# Fitting a Minibinder to a Mixed Polar and Nonpolar Surface

The site on this bacterial nucleotidyltransferase domain-containing protein poses a problem of mixed chemistry. Nonpolar leucine, proline and tryptophan side chains lie among charged residues and exposed loop backbone. A binder must cover the nonpolar surface while offering partners to the polar groups it takes out of water.

Target sequence: MKRIEDIDTGLKPQVIAAIRGVLLEYPEIESAILYGSRATGQWRRASDIDLTLTGKSLTYARLCEIDYELDELLLPWKIDLSILHQIKNPELVRRIEIDGVLLYEAHTKDETVTPSVSGNTS

Starting minibinder, 69 residues: SESEESDEEAERKAKIAELYRELRELMEKYGGPNVEFFFYEEEMDDIEFLEQALERFREAFERRAAARR

Predicted starting complex, target first:
């Protein structure tokens, strides 16, 4: 999947960082995928931010909390927020799979710190 | 003609300045973030974008005021 840094979404880095800052507060979120016109480079300045979340533990109640916190950023774009595995429209799921851009990924065991201290290994 | 284009451009610029002033006043009144920090100049020169931003911020602040009651 493409990463947000590789795509011209028409959003300043500060906007992306603000969104990520909200998402970081919810450990249930495994990732956030940008789709729609901003993911395909077909955006207008007023285009929505179409965002879908992954995470097995995400519930509709948590989605509403996250949506409220995103609204508190006072951004001029509507953020259309959903949970990927709850999307029933297969055409939309397919478009997300093809065009989706990874905006956020929770840091997990994939975050490896290279040891700088000589170890006991040989 | 150039004269007609100049009049339309002046009216457009005046509308943008009005919308931008309203946007800044609204954000300052309600303690919102500095909007220049989030937007490119092209967005601040777009009437559709500015009208959308104003409408969304007014709705957001109205919801906050209602929640306090």

The binder meets the site mainly through the loop after its first helix, a short second helix and a long third helix. All structures and binding outcomes here are computed, and none has been tested by experiment. Each step applies one or two swaps to the working design, meaning the best one so far, and only improvements are carried forward.

## Step 1: F38M and Q52P

Binder loop residue F38 rests on target Q14, V15 and L75, while Q52, in helix 3, hydrogen-bonds to the target backbone at A46 and P76. Predicted binding goes down, and the pair is dropped. No reliable pose emerges, so lost aromatic surface and a proline-disrupted helix are only plausible explanations.

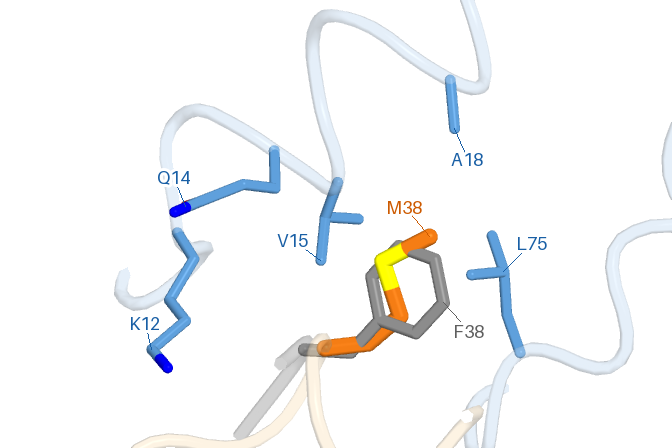
F38M near target Q14, V15 and L75, with the old side chain gray, the new one orange and target residues blue. Throughout, dashed lines are the polar contacts of just the one model drawn; a bond that most other predictions lack is treated as absent in the text.

## Step 2: E43D

E43, in the binder's helix 2, lies against target R45. The swap is predicted to be affinity-enhancing and enters the working design. D43 keeps the contact and adds a salt bridge, probably because the shorter side chain places its carboxylate better against the arginine.

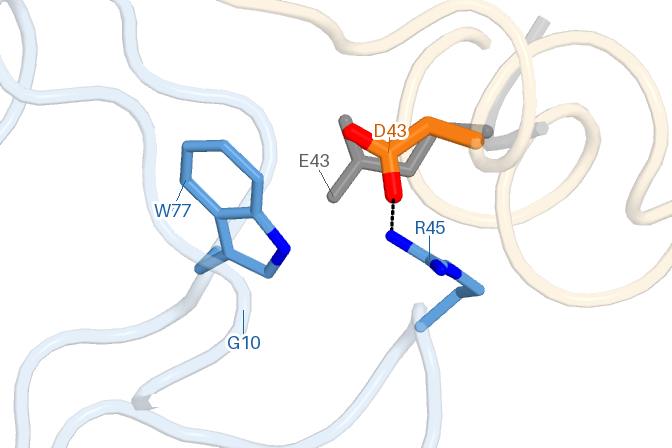
E43D beside target R45 and W77.

## Step 3: A53L and F57M

In binder helix 3, A53 grazes target P76, and F57 covers target L74, L75 and P76. In a word, the prediction is worse, and neither swap stays. L53 reaches P76, but M57 holds no lasting contact. The new packing apparently fails to repay the loss of the ring.

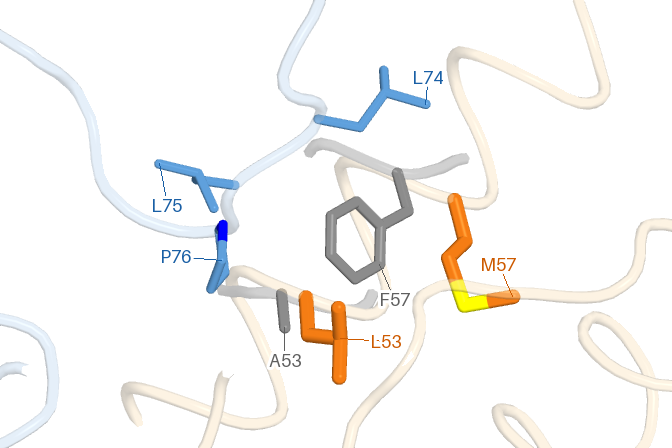
F57M and A53L near target L74, L75 and P76.

## Step 4: P33A and R56E

Binder loop residue P33 touches target L74. R56, in helix 3, forms a salt bridge with target D71 and lies along P76, W77 and K78. With both swaps in place, the binder is predicted to underperform the working design. A33 loses its contact, and E56 retains only P76. Lost packing and a like charge near D71 may both contribute.

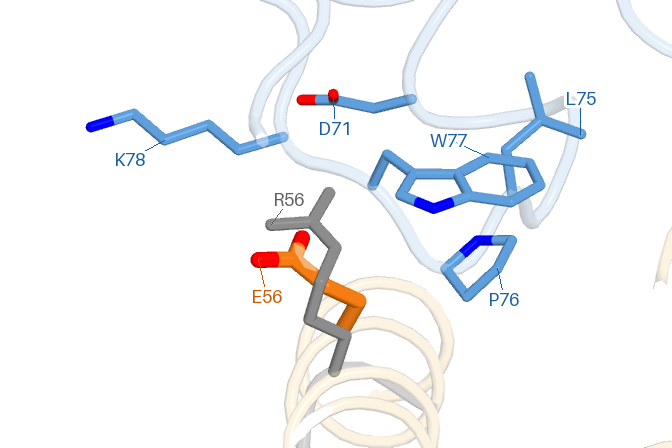
R56E among target D71, P76, W77 and K78.

## Step 5: E42L and F57L

E42, in binder helix 2, leans on target R45, while F57 spans target L74 to P76. Computed binding falls sharply, and the pair is discarded. The pose shifts: L42 meets P76, L57 reaches only L74, and binder F39 loses its backbone hydrogen bond to target K12. Either swap could drive this rearrangement.

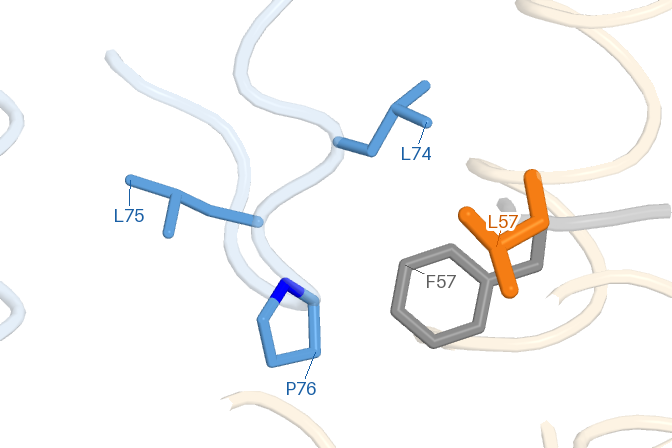
F57L beside target L74, L75 and P76.

## Step 6: F39M and F57Y

Binder loop residue F39 touches target P76 and makes a backbone hydrogen bond to target K12, while F57 covers target L74 to P76. The pair is modelled as affinity-enhancing, and both swaps are kept. M39 preserves the old contacts. Y57 keeps the ring's packing and adds a hydrogen bond to the L74 backbone, a plausible benefit of its hydroxyl, although this step alone cannot divide the credit.

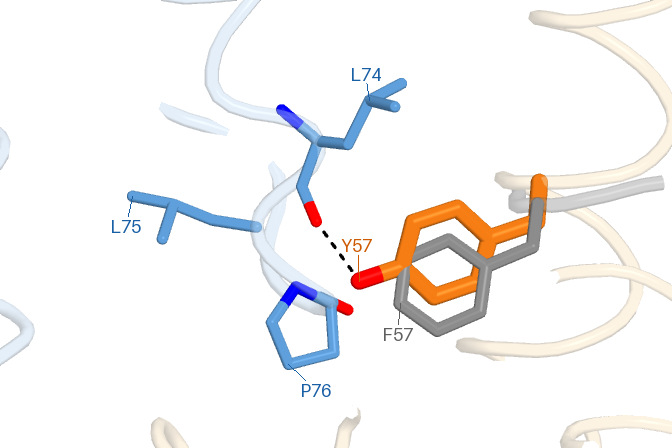
F57Y with target L74, L75 and P76.

## Step 7: M39F and D46Q

Binder M39 contacts target K12 and P76, and D46, in the loop before helix 3, touches target R45. The prediction comes out worse, so M39 and D46 remain. The restored F39 adds target W77 and Q46 still touches R45, while binder F49 loses target A46. The contacts give no clear explanation, though removing negative charge near R45 may matter.

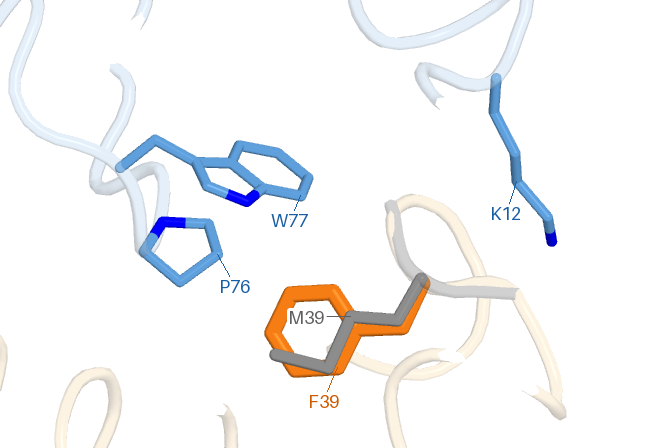
M39F near target K12, P76 and W77.

## Step 8: D43N and A53M

Binder D43 pairs with target R45, and A53 just brushes target P76. With these swaps, the binder is expected to fall far short of the working design. It has no dependable pose. Asparagine cannot form the salt bridge and methionine may crowd P76, but the effects cannot be separated.

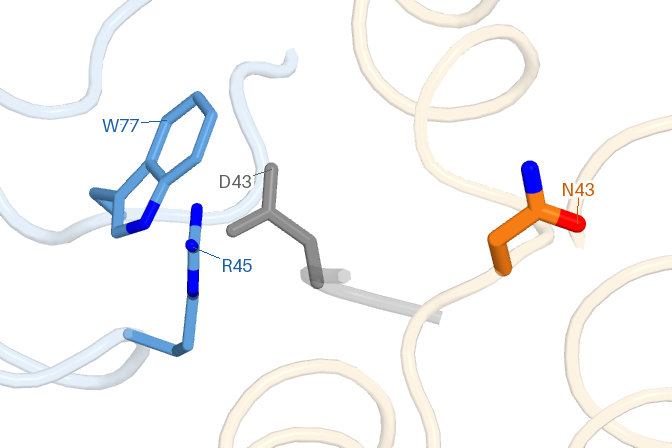
D43N, laid onto the earlier design's pose, near target R45 and W77.

## Step 9: M39E and Y40F

In the binder loop, M39 engages target K12 and P76, while Y40 lies over target G10, L11 and K12. Predicted binding drops steeply, and both swaps are rejected. E39 scarcely reaches K12, F40 has no stable contact, and neighboring F38 moves from its usual partners to P76. Placing a carboxylate where the binder meets a nonpolar proline may unseat the loop.

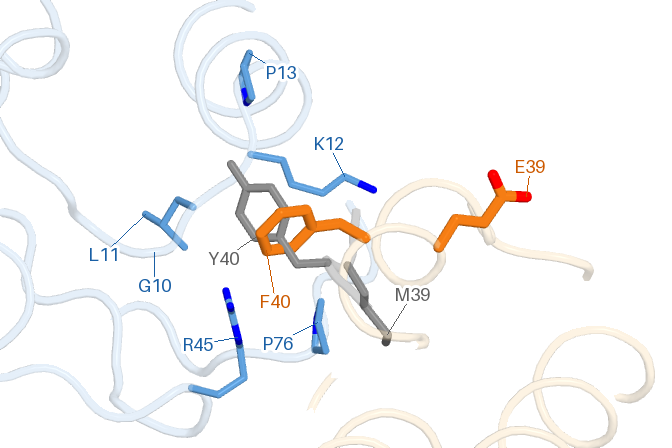
Y40F and M39E with target G10, L11, K12 and P76.

## Step 10: Y40A and A60G

Binder Y40 covers target G10 to K12, and A60, in helix 3, skims target L74. The pair is computed to be roughly affinity-neutral and is not adopted. A40 still touches K12, a backbone hydrogen bond to K12 passes from binder M39 to F37, and F38 gains target A18. The ring at position 40 thus appears dispensable.

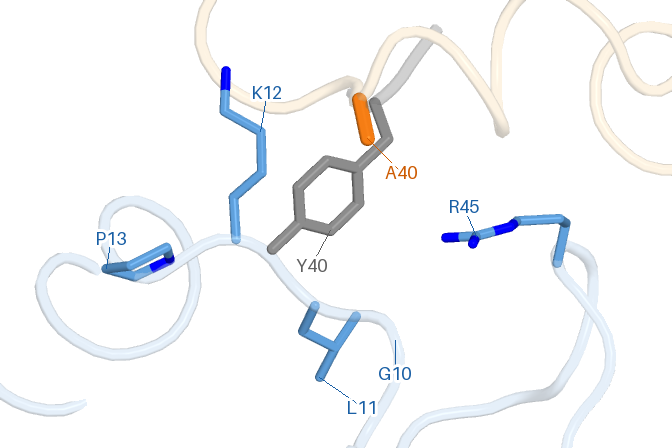
Y40A beside target G10, L11 and K12.

## Step 11: F38W and Y40S

Binder F38 sits on target Q14, V15 and L75, and Y40 on target G10 to K12. The one-word prediction is better, and both swaps join the working design. W38 keeps its predecessor's partners and extends to target A18 and P76. S40 makes only glancing contacts, while binder F37 gains a backbone hydrogen bond to K12. The larger indole probably fills the patch more fully, perhaps helped by a smaller residue at 40.

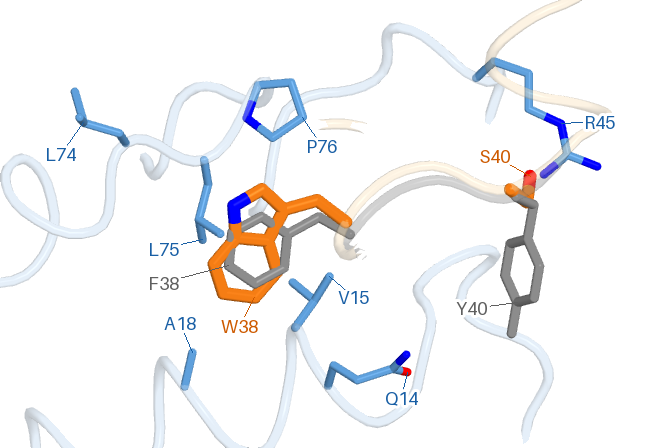
F38W and Y40S with target Q14, V15, A18, L75 and P76.

## Step 12: F37G and R69Q

Binder loop residue F37 rests on target Q14 and has a backbone hydrogen bond to target K12, whereas terminal R69 has no regular partner. So altered, the binder is predicted to trail the working design badly. No trustworthy pose is found. Glycine is the likelier cause, since it removes a ring and can loosen the loop.

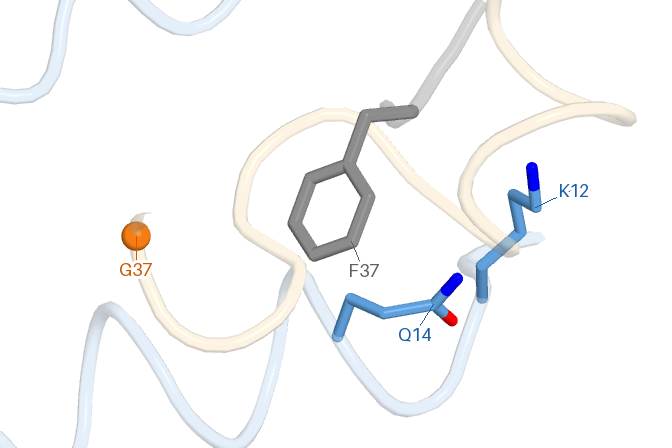
F37G, laid onto the earlier design's pose, near target K12 and Q14.

## Step 13: M39Q and D43L

Binder M39 meets target K12 and P76, and D43 pairs with target R45. Modelled binding goes far down, and neither swap is kept. Both new residues lose touch with the target, and binder E36 and F37 lose their backbone hydrogen bonds to K12. The chemistry seems mismatched at both places, offering an amide to proline and a hydrocarbon to arginine.

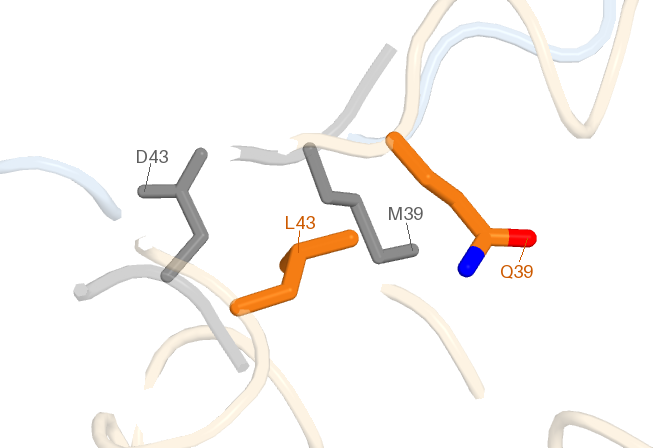
D43L and M39Q, with the old binder laid onto the new pose and no target residue close enough to draw.

## Step 14: E48I

E48, early in binder helix 3, forms a salt bridge with target R44 and touches target A46. The swap is predicted to be strongly affinity-reducing, so E48 stays. The pose is too uncertain to read, but this single swap isolates the position, suggesting that the charge pair matters.

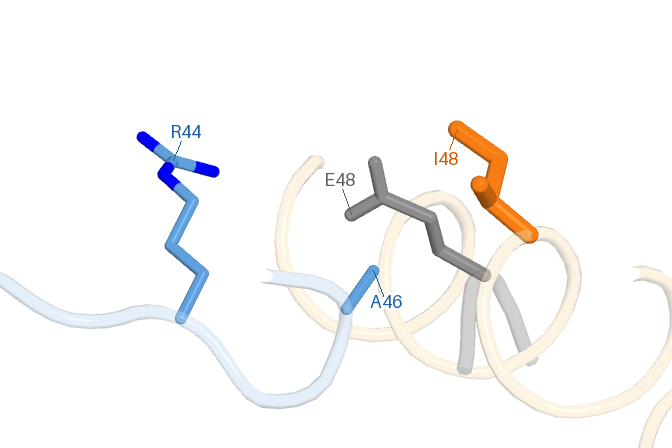
E48I beside target R44 and A46.

## Step 15: E36L and D43E

Binder loop residue E36 makes a backbone hydrogen bond to target K12, and D43 bridges to target R45. In short, the prediction is much worse, and the pair is dropped. L36 hardly touches K12, while E43 lies against target R45 and W77 without a salt bridge. This fits the earlier preference for aspartate, although L36 may share the blame.

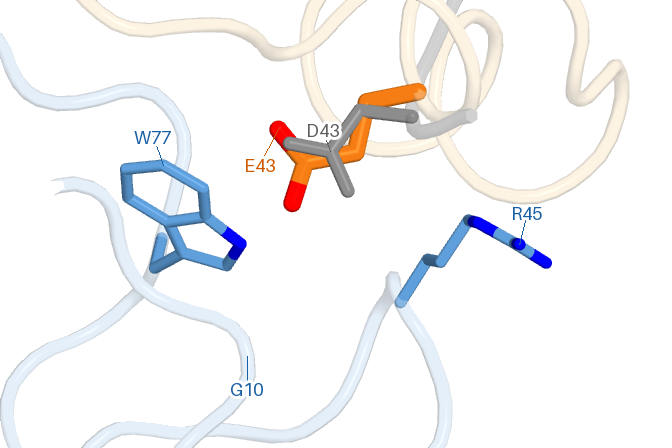
D43E near target G10, R45 and W77.

## Step 16: E11V

E11, in binder helix 1, has no persistent target contact. With E11V in place, the binder is predicted to roughly match the working design, which stays unchanged. V11 finds no partner either, the likely reason for the indifference. Binder M39 loses its backbone hydrogen bond to target K12 at no evident cost.

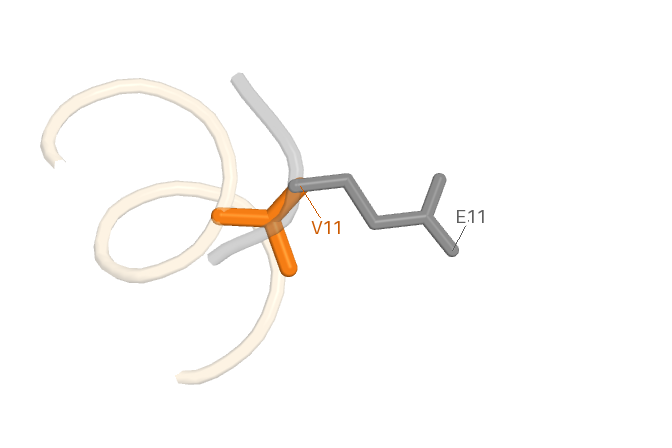
E11V, with no target residue close enough to draw.

## Step 17: F49I and Y57W

In binder helix 3, F49 nestles among target R45, A46, P76 and W77, while Y57 covers target L74 and P76 and hydrogen-bonds to the L74 backbone. Predicted binding declines, and both swaps are set aside. The new residues keep the same partners, so these contacts do not explain the result. Elsewhere, binder P33 leaves L74 and M39 loses its hydrogen bond to target K12, hinting at a poorer overall fit.

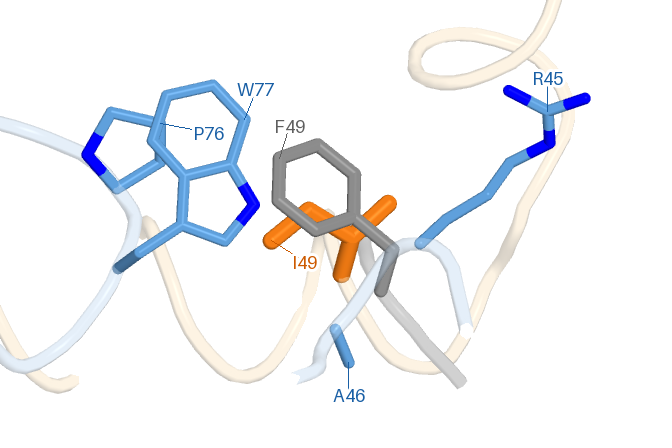
F49I among target R45, A46, P76 and W77.

## Step 18: D43E and A53G

Binder D43 pairs with target R45, and A53 lightly touches target P76. The swaps are computed to be sharply affinity-reducing and are discarded. E43 again touches R45 without a salt bridge, although binder D46 gains one, and G53 still grazes P76. The longer acid may fit poorly, and glycine may destabilize helix 3.

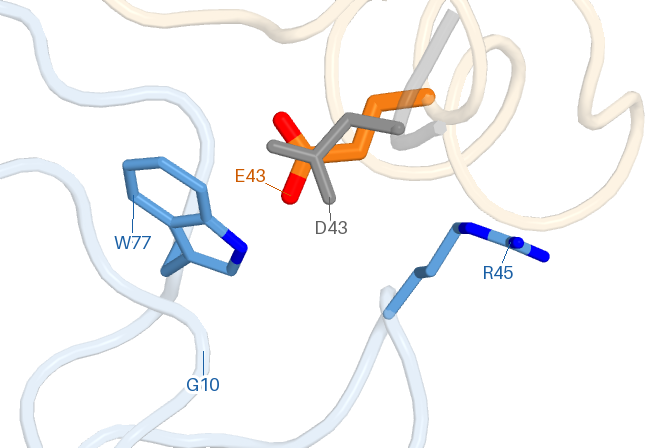
D43E beside target R45 and W77.

## Step 19: W38T and Q52W

Binder W38 spans target Q14, V15, A18, L75 and P76, and Q52 hydrogen-bonds to the backbone of target A46. Summed up, the prediction is far worse, and neither swap stays. T38 retains only L75, and binder F37 and M39 lose their backbone hydrogen bonds to target K12. W52 touches target A46, P76 and W77 but lacks the hydrogen bond. Added bulk on the helix apparently cannot offset these losses.

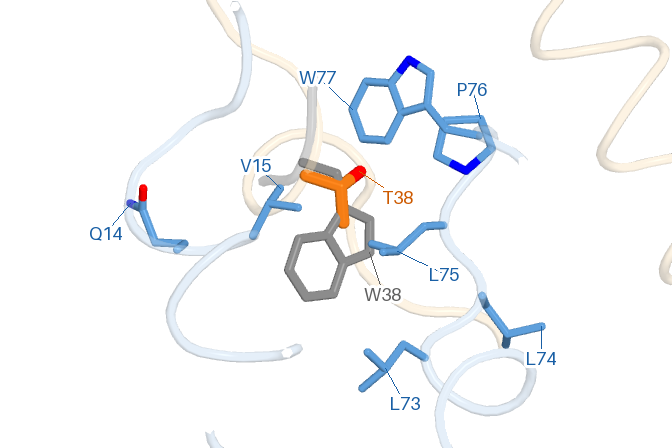
W38T near target Q14, V15, L75 and P76.

## The design with F38W, F39M, Y40S, E43D and F57Y

The best design is the one reached in step 11, which also carries the swaps from steps 2 and 6. It is predicted to bind far better than the start, and its interface is modelled with confidence.

Final sequence: SESEESDEEAERKAKIAELYRELRELMEKYGGPNVEFWMSEEDMDDIEFLEQALERYREAFERRAAARR

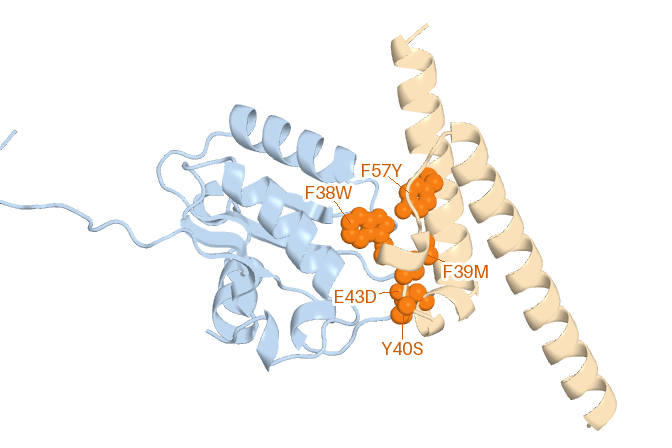
The final complex, with the target pale blue, the binder pale orange and side chains that differ from the start as orange spheres.

## What this target wants

The predictions favor an aromatic core on the binder: tryptophan at 38 across target Q14, V15, A18, L75 and P76, phenylalanine at 37 and 49, and tyrosine at 57, which both covers target L74 and hydrogen-bonds to its backbone. Binder positions 36, 37 and 39 make backbone hydrogen bonds to target K12, with methionine suiting 39, while 40 can be small.

Around this core, they favor complementary charges: binder D43 against target R45, and binder E48 against target R44. Binder R63 and R64 pair with target D71 and E72, though no swap tests them.

The predictions argue against removing those binder acids or lengthening D43, shrinking 37 or 38, making 39 polar, reversing the charge at 56 and giving up the ring at 57. They also favor leaving Q52 and the small A53 alone. Most of these cautions rest on paired swaps, so the clearest evidence is for the acids at 43 and 48.